# Reshaping a nanobody against a Bacillus XRE family regulator

The target, an XRE family transcriptional regulator from Bacillus: MMVLDTEKVKILRTNLGYSQSYVAEKIGYRNKSIYCNLELGNRQPSITKLVKLAKFLNVTTEEILKESV

The starting nanobody, numbered sequentially rather than by an antibody scheme: QVQLQQSGGGLVQAGGSLRLSCAASGRTSGTVRMGWFRQAPGKEREFVGGIGWSTDRTTYADSVRGRFTISRDDAKATVYLQMNSLKPEDTAVYYCATLIITRSSGRLIGENIWGQGTQVTVSS

Here is the predicted structure of the unmutated complex.
């Protein structure tokens, strides 16, 4: 099962200097706490949000997914 | 290790254009993204724009969107920043950077490798 690689997403976001709130806004989350839970691993993004996140971070979706144990 | 060599920059009047270049050489394993940051006097370094290493996807800071364009020449391992409609507030030292992500002892480590910086000065 493929899940969001939260460690890598955090590195990619913080490297740009962006807050979780800013990224949430840019990829279309109305509630910034939803994005926070993505980075904590408490929630998985929809396919649509995964694509938007990968585009915003300048990577492929494969680059921000990992296999779940 | 990757090495970054910047070129371009200089003095230009408001409304003008400049193109910055950033050539990568050496070992590029682990490279995820190349991009541009800038630092104006008395301010923190800020992200300007970036391009994926394995994709053509770009992202820009809101302050430069529509005026700056990033492109890459894979044959030369060079990333360009085309800066149009320049404003005095674009005056800064511009740094190209590459983000390298590696796994060490089961953890991901992210690290920037920086170019030497180039001054861009926009006069009114």

Every structure and binding effect here is computed, not measured.

## The binder's three loops

What does T59->G + L99->I + I101->V do to the starting design, our first reference? Binder T59 hydrogen-bonds to target N58 and the backbone of F56, while in CDR3, L99 rests on target N15 and I101 on K8, I11 and L12. The mutant is predicted to bind worse. I99 adds target L12, but V101 reaches only I11 and G59 loses F56, so the shorter side chains probably cover too little surface.

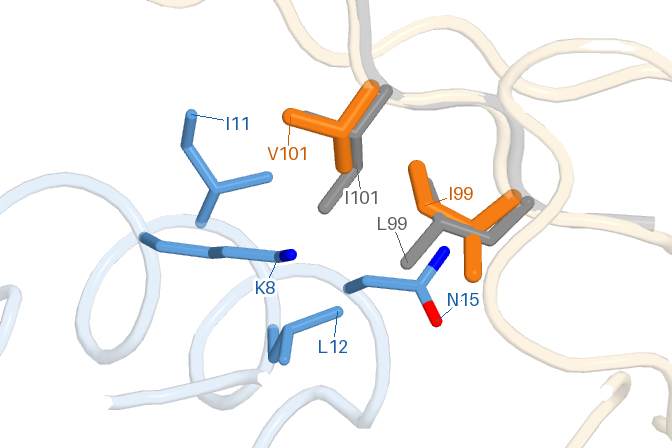
L99->I and I101->V near target K8, I11, L12 and N15, with old side chains gray, new ones orange and target residues blue, as in all close-ups. The close-ups each come from a single predicted structure, whose polar contacts are dashed; some don't hold up in repeat predictions, and the text doesn't count them.

How about I51->L + L108->K + G110->Y? Binder L108 lies against target E7 and K8, with a backbone hydrogen bond to E7; I51 grazes target N58, and G110 grazes I11. Computed binding drops sharply, and no reliable pose emerges. A lysine beside target K8 or a bulky ring near I11 could be responsible.

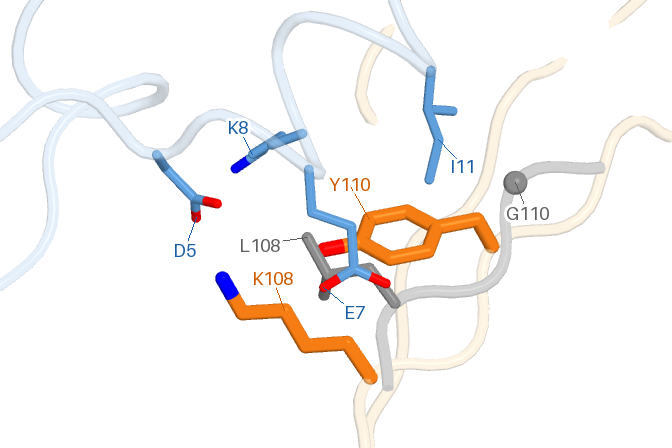
L108->K and G110->Y near target E7, K8 and I11.

Can the binder take R33->Q + S104->P + S105->G? R33, in CDR1, hydrogen-bonds to target N15 and the backbones of target L12 and L57, and leans on L16 and N58. Neither serine has a lasting contact. The combination is predicted to be strongly deleterious. Q33 holds only target L12 and L57, suggesting that glutamine lacks the reach and hydrogen-bond donors of arginine, though the proline may also distort CDR3.

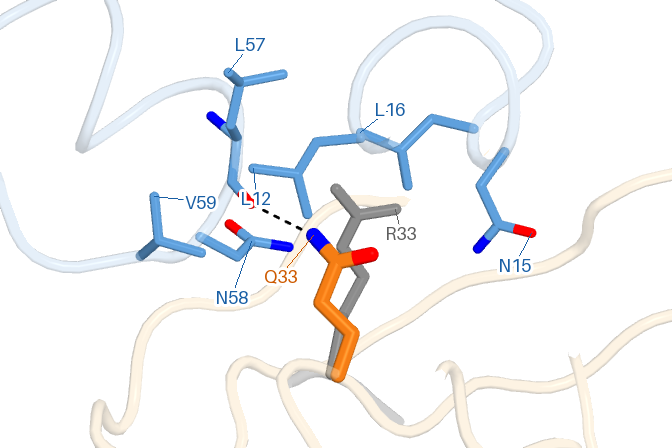
R33->Q among target L12, N15, L16, L57 and N58.

## CDR2 and the target's 55–63 stretch

What happens with G50->V + S54->R + R57->L? In CDR2, G50 just brushes target N58 and S54 hydrogen-bonds to E63, while R57 lies on target K55 and N58 and bonds to the V59 backbone. Computed binding goes up, making this the new reference.

V50 reaches target L16, and R54 forms a salt bridge with E63. Binder L57 still covers target K55 and N58, now with a backbone hydrogen bond to N58, and no longer puts a positive charge beside the lysine. Any of these could help, and together they apparently outweigh the loss of framework D62's links to target Y22 and K26.

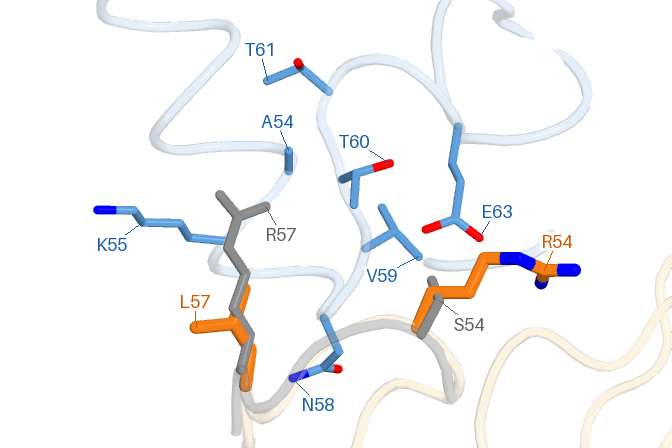
R57->L and S54->R beside target K55, N58, V59 and E63.

Is there room for T55->S + T102->V + S104->P? Binder T55 hydrogen-bonds to the backbone of target N58 and touches V59, whereas T102 and S104 make no stable contact. This mutant is predicted to bind far worse and has no dependable pose. Serine keeps the hydroxyl, so suspicion falls more on the CDR3 changes, where proline could restrict the loop's shape.

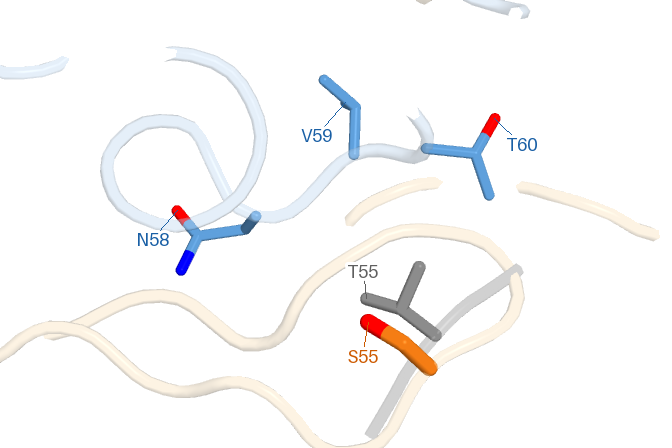
T55->S, overlaid on the reference's pose, near target N58, V59 and T60.

## CDR1 and CDR3 along the target's 7–16 helix

Where does R103->Y + I109->T + N112->G lead? Binder N112 hydrogen-bonds to target N15, R103 skims D5 and E7, and I109 skims I11. The changes are predicted to destabilize the complex greatly. G112 loses N15, and binder L108 loses its backbone bond to target E7. Removing these polar links, along with a positive charge near the acidic residues, may loosen CDR3.

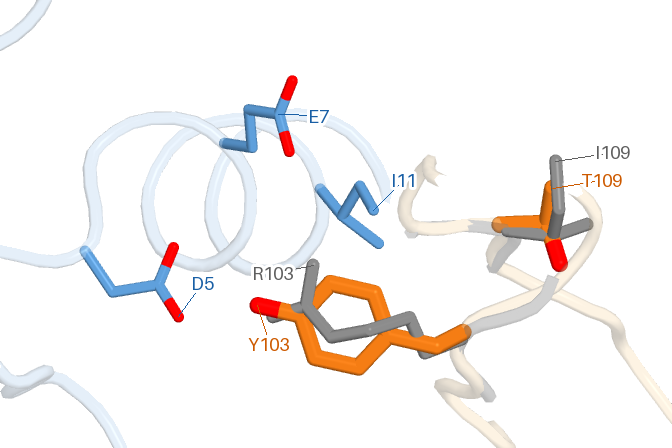
R103->Y and I109->T near target D5, E7 and I11.

What if bulk is redistributed through V32->F + R33->A + L99->W? Binder V32 is on the fringe of target L12 and E63, R33 holds its hydrogen-bond network, and L99 sits on target I11 and N15. Computed binding falls steeply. F32 meets target L12, but W99 touches only N15 and A33 has no lasting contact. The added rings seem unable to replace the arginine's bonds.

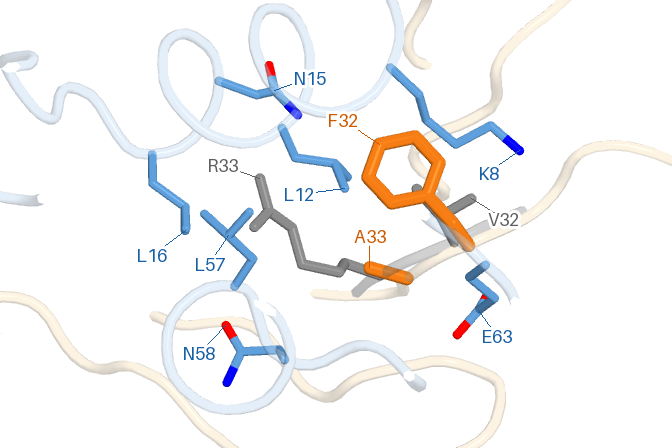
R33->A and V32->F near target L12, N15, L16, L57 and E63.

## In and around CDR2

How does M34->S + T55->S + D56->G fare? Of these binder residues, only T55 engages the target, at N58 and V59. The mutant is predicted to bind better and becomes the reference. S55 keeps both contacts, while S34 and G56 add none. The binder even loses R54's salt bridge and the packing of F47 and V50 on target L16, so contacts do not explain the gain. Glycine may simply ease the CDR2 turn.

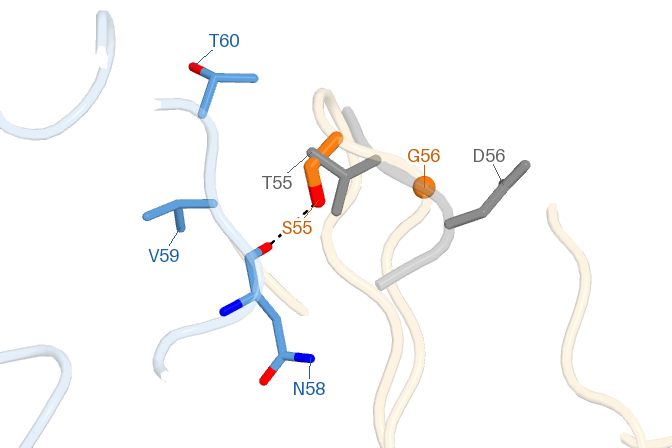
T55->S and D56->G near target N58, V59 and T60.

What comes of R54->G + L57->Q + I101->M? Binder R54 rests on target E63, binder L57 on K55 and N58, and I101 on I11 and L12. This set is predicted to be deleterious. Q57 preserves the leucine's contacts and M101 adds target K8, but G54 hardly reaches T60 or E63. Losing the arginine beside that glutamate is a plausible cost.

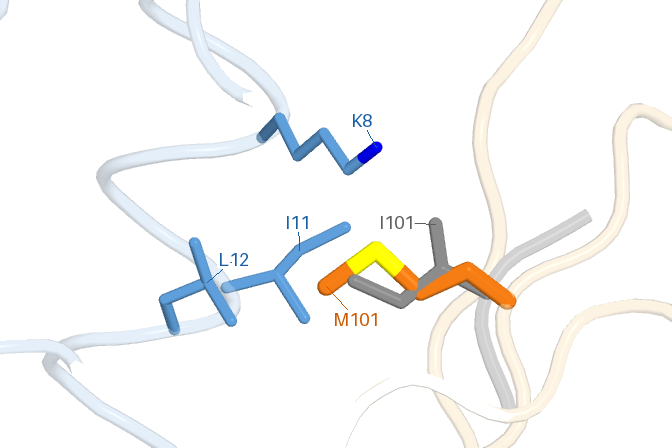
I101->M against target K8, I11 and L12.

And the small nonpolar residues of G52->A + S55->A + G110->I? Binder G52 and G110 lightly touch target N58 and I11, respectively, and S55 bonds to the N58 backbone. Predicted binding is much weaker. A52 and I110 now press on their neighbors, but A55 has no hydroxyl to bond with, and binder R33 loses target L12 and its packing on N58. Filling the space at the glycines may push the binder out of register.

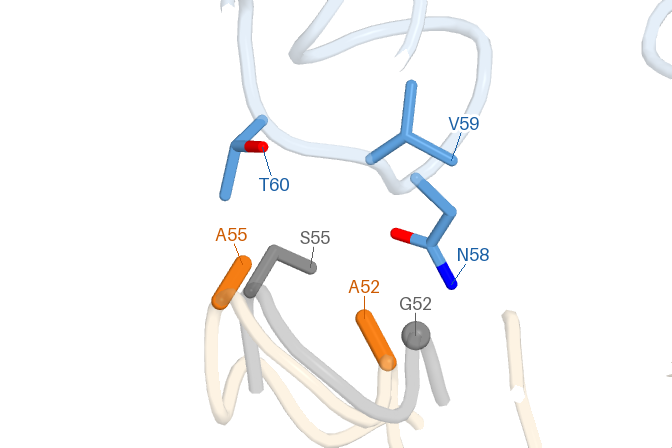
S55->A and G52->A beside target N58, V59 and T60.

## The nonpolar face of CDR3

What does the target helix make of L99->F + I101->F + L108->V? Binder L99 currently touches target N15, I101 touches I11 and L12, and L108 touches E7 and K8. Computed binding goes down. Both rings contact more of the helix and V108 adds target I11, but the backbone bond to E7 disappears. Broader contact need not mean better fit, and rigid rings may suit this surface less than leucine and isoleucine.

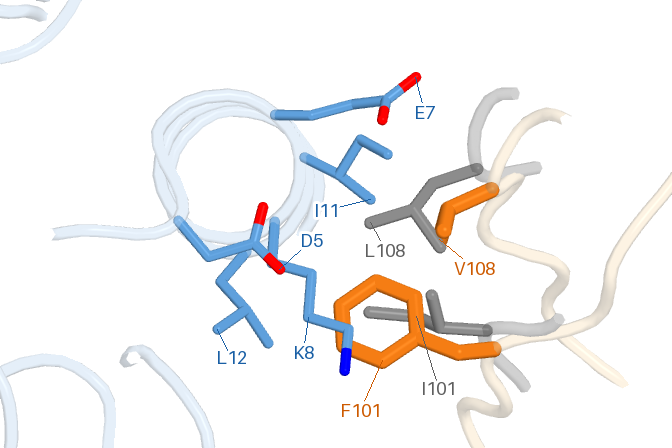
L108->V and I101->F along target E7, K8, I11 and L12.

## CDR1 and its neighbors

What follows from T31->I + R33->I + L57->R? Binder T31 has no regular partner, R33 bridges the target helix and the L57–N58 segment, and binder L57 covers target K55 and N58. The mutant is predicted to bind far worse, with no trustworthy pose. Isoleucine cannot make the arginine's side-chain hydrogen bonds, a likelier cause than R57, which the starting design accommodates.

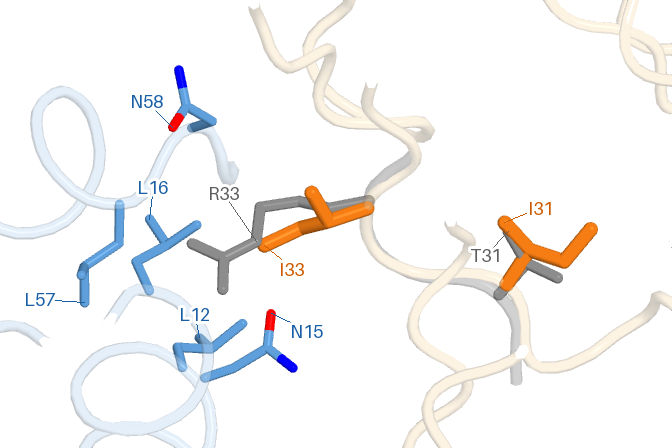
R33->I and T31->I, overlaid on the reference's pose, with target L12, N15, L16, L57 and N58.

Does R33->P + R107->V + N112->L behave differently? Binder R33 and N112 both hydrogen-bond to target N15, and R107 grazes E7. The predicted destabilization is again severe, and the model settles on no clear pose. Neither replacement side chain can bond to N15, which probably matters, and proline may also strain the binder's backbone.

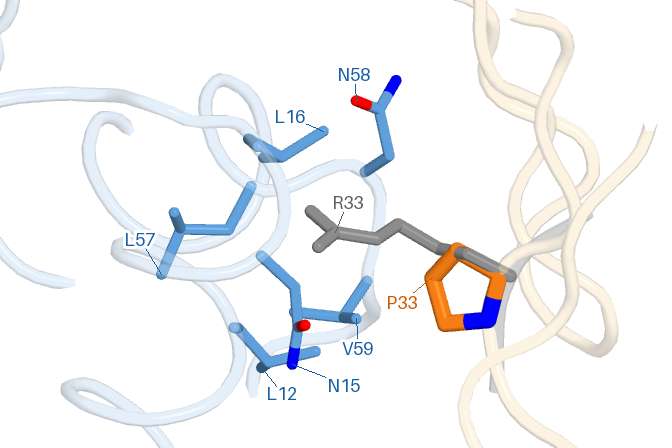
R33->P near target L12, N15, L16, L57 and N58.

What about T31->I + S105->G + E111->I? None of these binder residues is in steady contact with the target. The combination is predicted to be beneficial and takes over as the reference. The replacements make no lasting contacts either, so any effect is presumably indirect, perhaps through loop shape or removal of a negative charge. I31 and G105 each appeared in a mutant with much weaker computed binding, which makes their companion changes the likelier causes there.

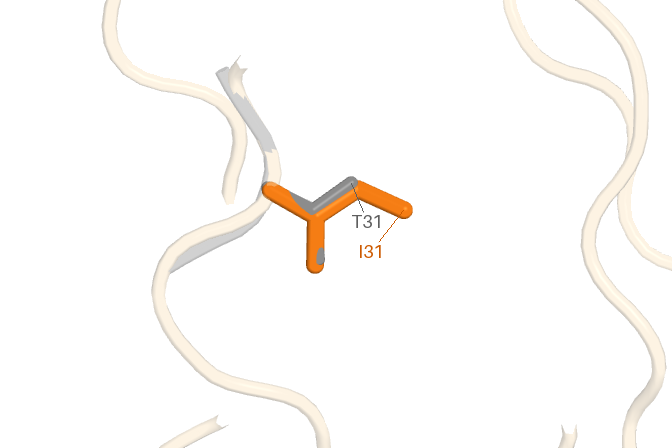
T31->I, with no target residue close enough to be drawn.

## Side-chain size across the interface

How do the larger residues of S55->T + L99->F + G110->A sit? Binder S55 contacts target N58 and V59, L99 lies on I11 and N15, and G110 is at the edge of I11. The changes are predicted to destabilize the complex. T55 keeps the hydrogen bond and adds target T60, F99 keeps the leucine's partners, and A110 meets I11. However, binder R103 trades a salt bridge with target E7 for one with D5, and L108 loses its bond to E7, suggesting that the added bulk shifts CDR3.

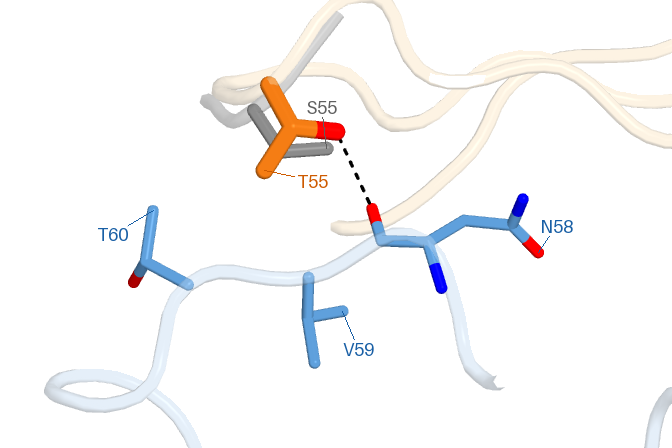
S55->T beside target N58, V59 and T60.

What is the effect of G52->M + I101->V + L108->Y? Binder G52 lies just off target N58, I101 covers K8, I11 and L12, and L108 holds E7 and K8. Computed binding plunges, leaving no credible pose. Methionine may not fit where even alanine presses on N58, and both CDR3 changes could disturb the fit along the helix.

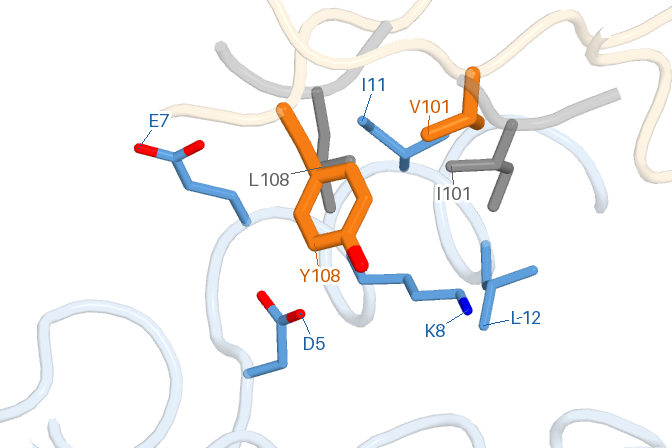
L108->Y and I101->V near target E7, K8, I11 and L12.

How does the interface respond to R33->S + S55->F + L108->G? All three binder residues make hydrogen bonds: R33 to target L12, N15 and L57, S55 to N58, and L108 to E7. The mutant is predicted to bind much worse, and its placement is uncertain. Serine is probably too short to stand in for arginine, F55 lacks a hydroxyl, and G108 has no side chain for packing.

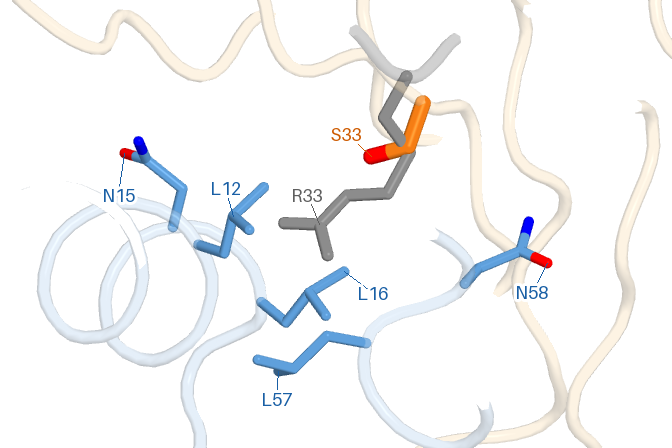
R33->S near target L12, N15, L16, L57 and N58.

What do R33->Y + L57->F + I109->L bring? Besides its hydrogen bonds, binder R33 rests on target L12, L16 and N58. Binder L57 covers target K55 and N58, and I109 skims I11. Computed binding goes far down. Y33 retains the packing on L12 and L16 and the bond to N15, F57 adds target V59, and L109 stays marginal. The arginine's bonds to the target backbone are gone, pointing to them as an important part of its job.

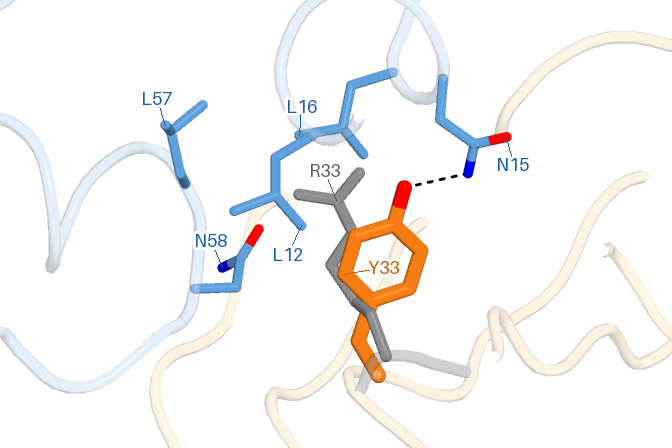
R33->Y among target L12, N15, L16, L57 and N58.

And S55->F + L108->K + G110->K? Binder S55 bonds to the target N58 backbone, L108 lies over E7 and K8, and G110 brushes I11. This mutant is predicted to be highly deleterious and yields no convincing pose. The ring removes the serine's hydrogen bond, and the new lysines may be repelled by target K8 and K10, even with E7 nearby.

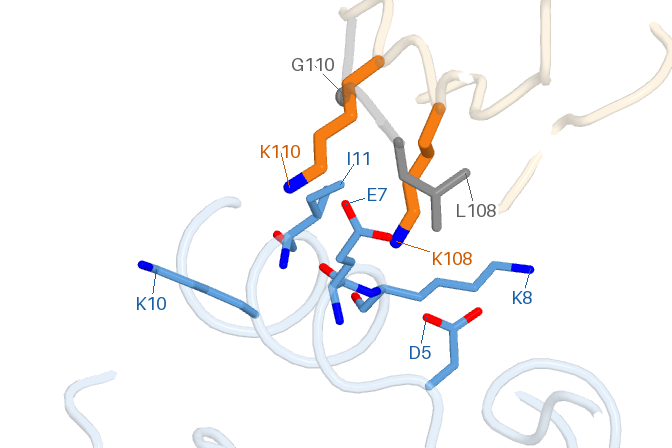
L108->K and G110->K, overlaid on the reference's pose, near target E7, K8, K10 and I11.

## The whole interface

The best design carries G50->V + S54->R + R57->L, M34->S + T55->S + D56->G and T31->I + S105->G + E111->I. It is predicted to bind far better than the start, with a confidently modelled interface.

Its sequence: QVQLQQSGGGLVQAGGSLRLSCAASGRTSGIVRSGWFRQAPGKEREFVGVIGWRSGLTTYADSVRGRFTISRDDAKATVYLQMNSLKPEDTAVYYCATLIITRSGGRLIGINIWGQGTQVTVSS

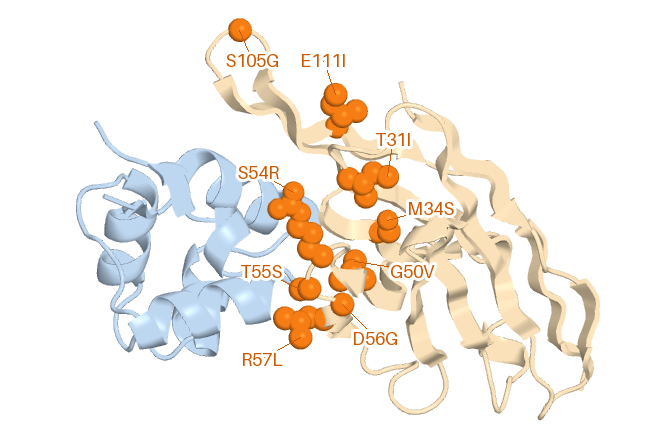
The final complex, with the target pale blue, the binder pale orange and side chains that differ from the start shown as orange spheres.

Since changes always came in groups, preferences at single positions are inferences. The clearest thing the predictions favor is arginine at binder position 33, bonding to target N15 and the backbones of target L12 and L57. Every mutant that replaces it has much lower computed binding.

Along the target helix, they favor aliphatic side chains at binder L99, I101 and L108 to cover the surface from E7 to N15. Polar links frame this patch: binder N112 to target N15, and R103 and the L108 backbone to target E7.

In CDR2, they favor V50 against target L16, R54 beside E63, a small hydroxyl at position 55 for the N58 backbone, an uncharged leucine at 57 over K55 and N58, and T59 bonding to N58.

The predictions argue against side chains at binder G52 and G110, aromatic rings at 55, 99, 101 and 108, lysine at 108, and proline at 104. Above all, they disfavor gaining extra packing at the cost of hydrogen bonds to the target's backbone.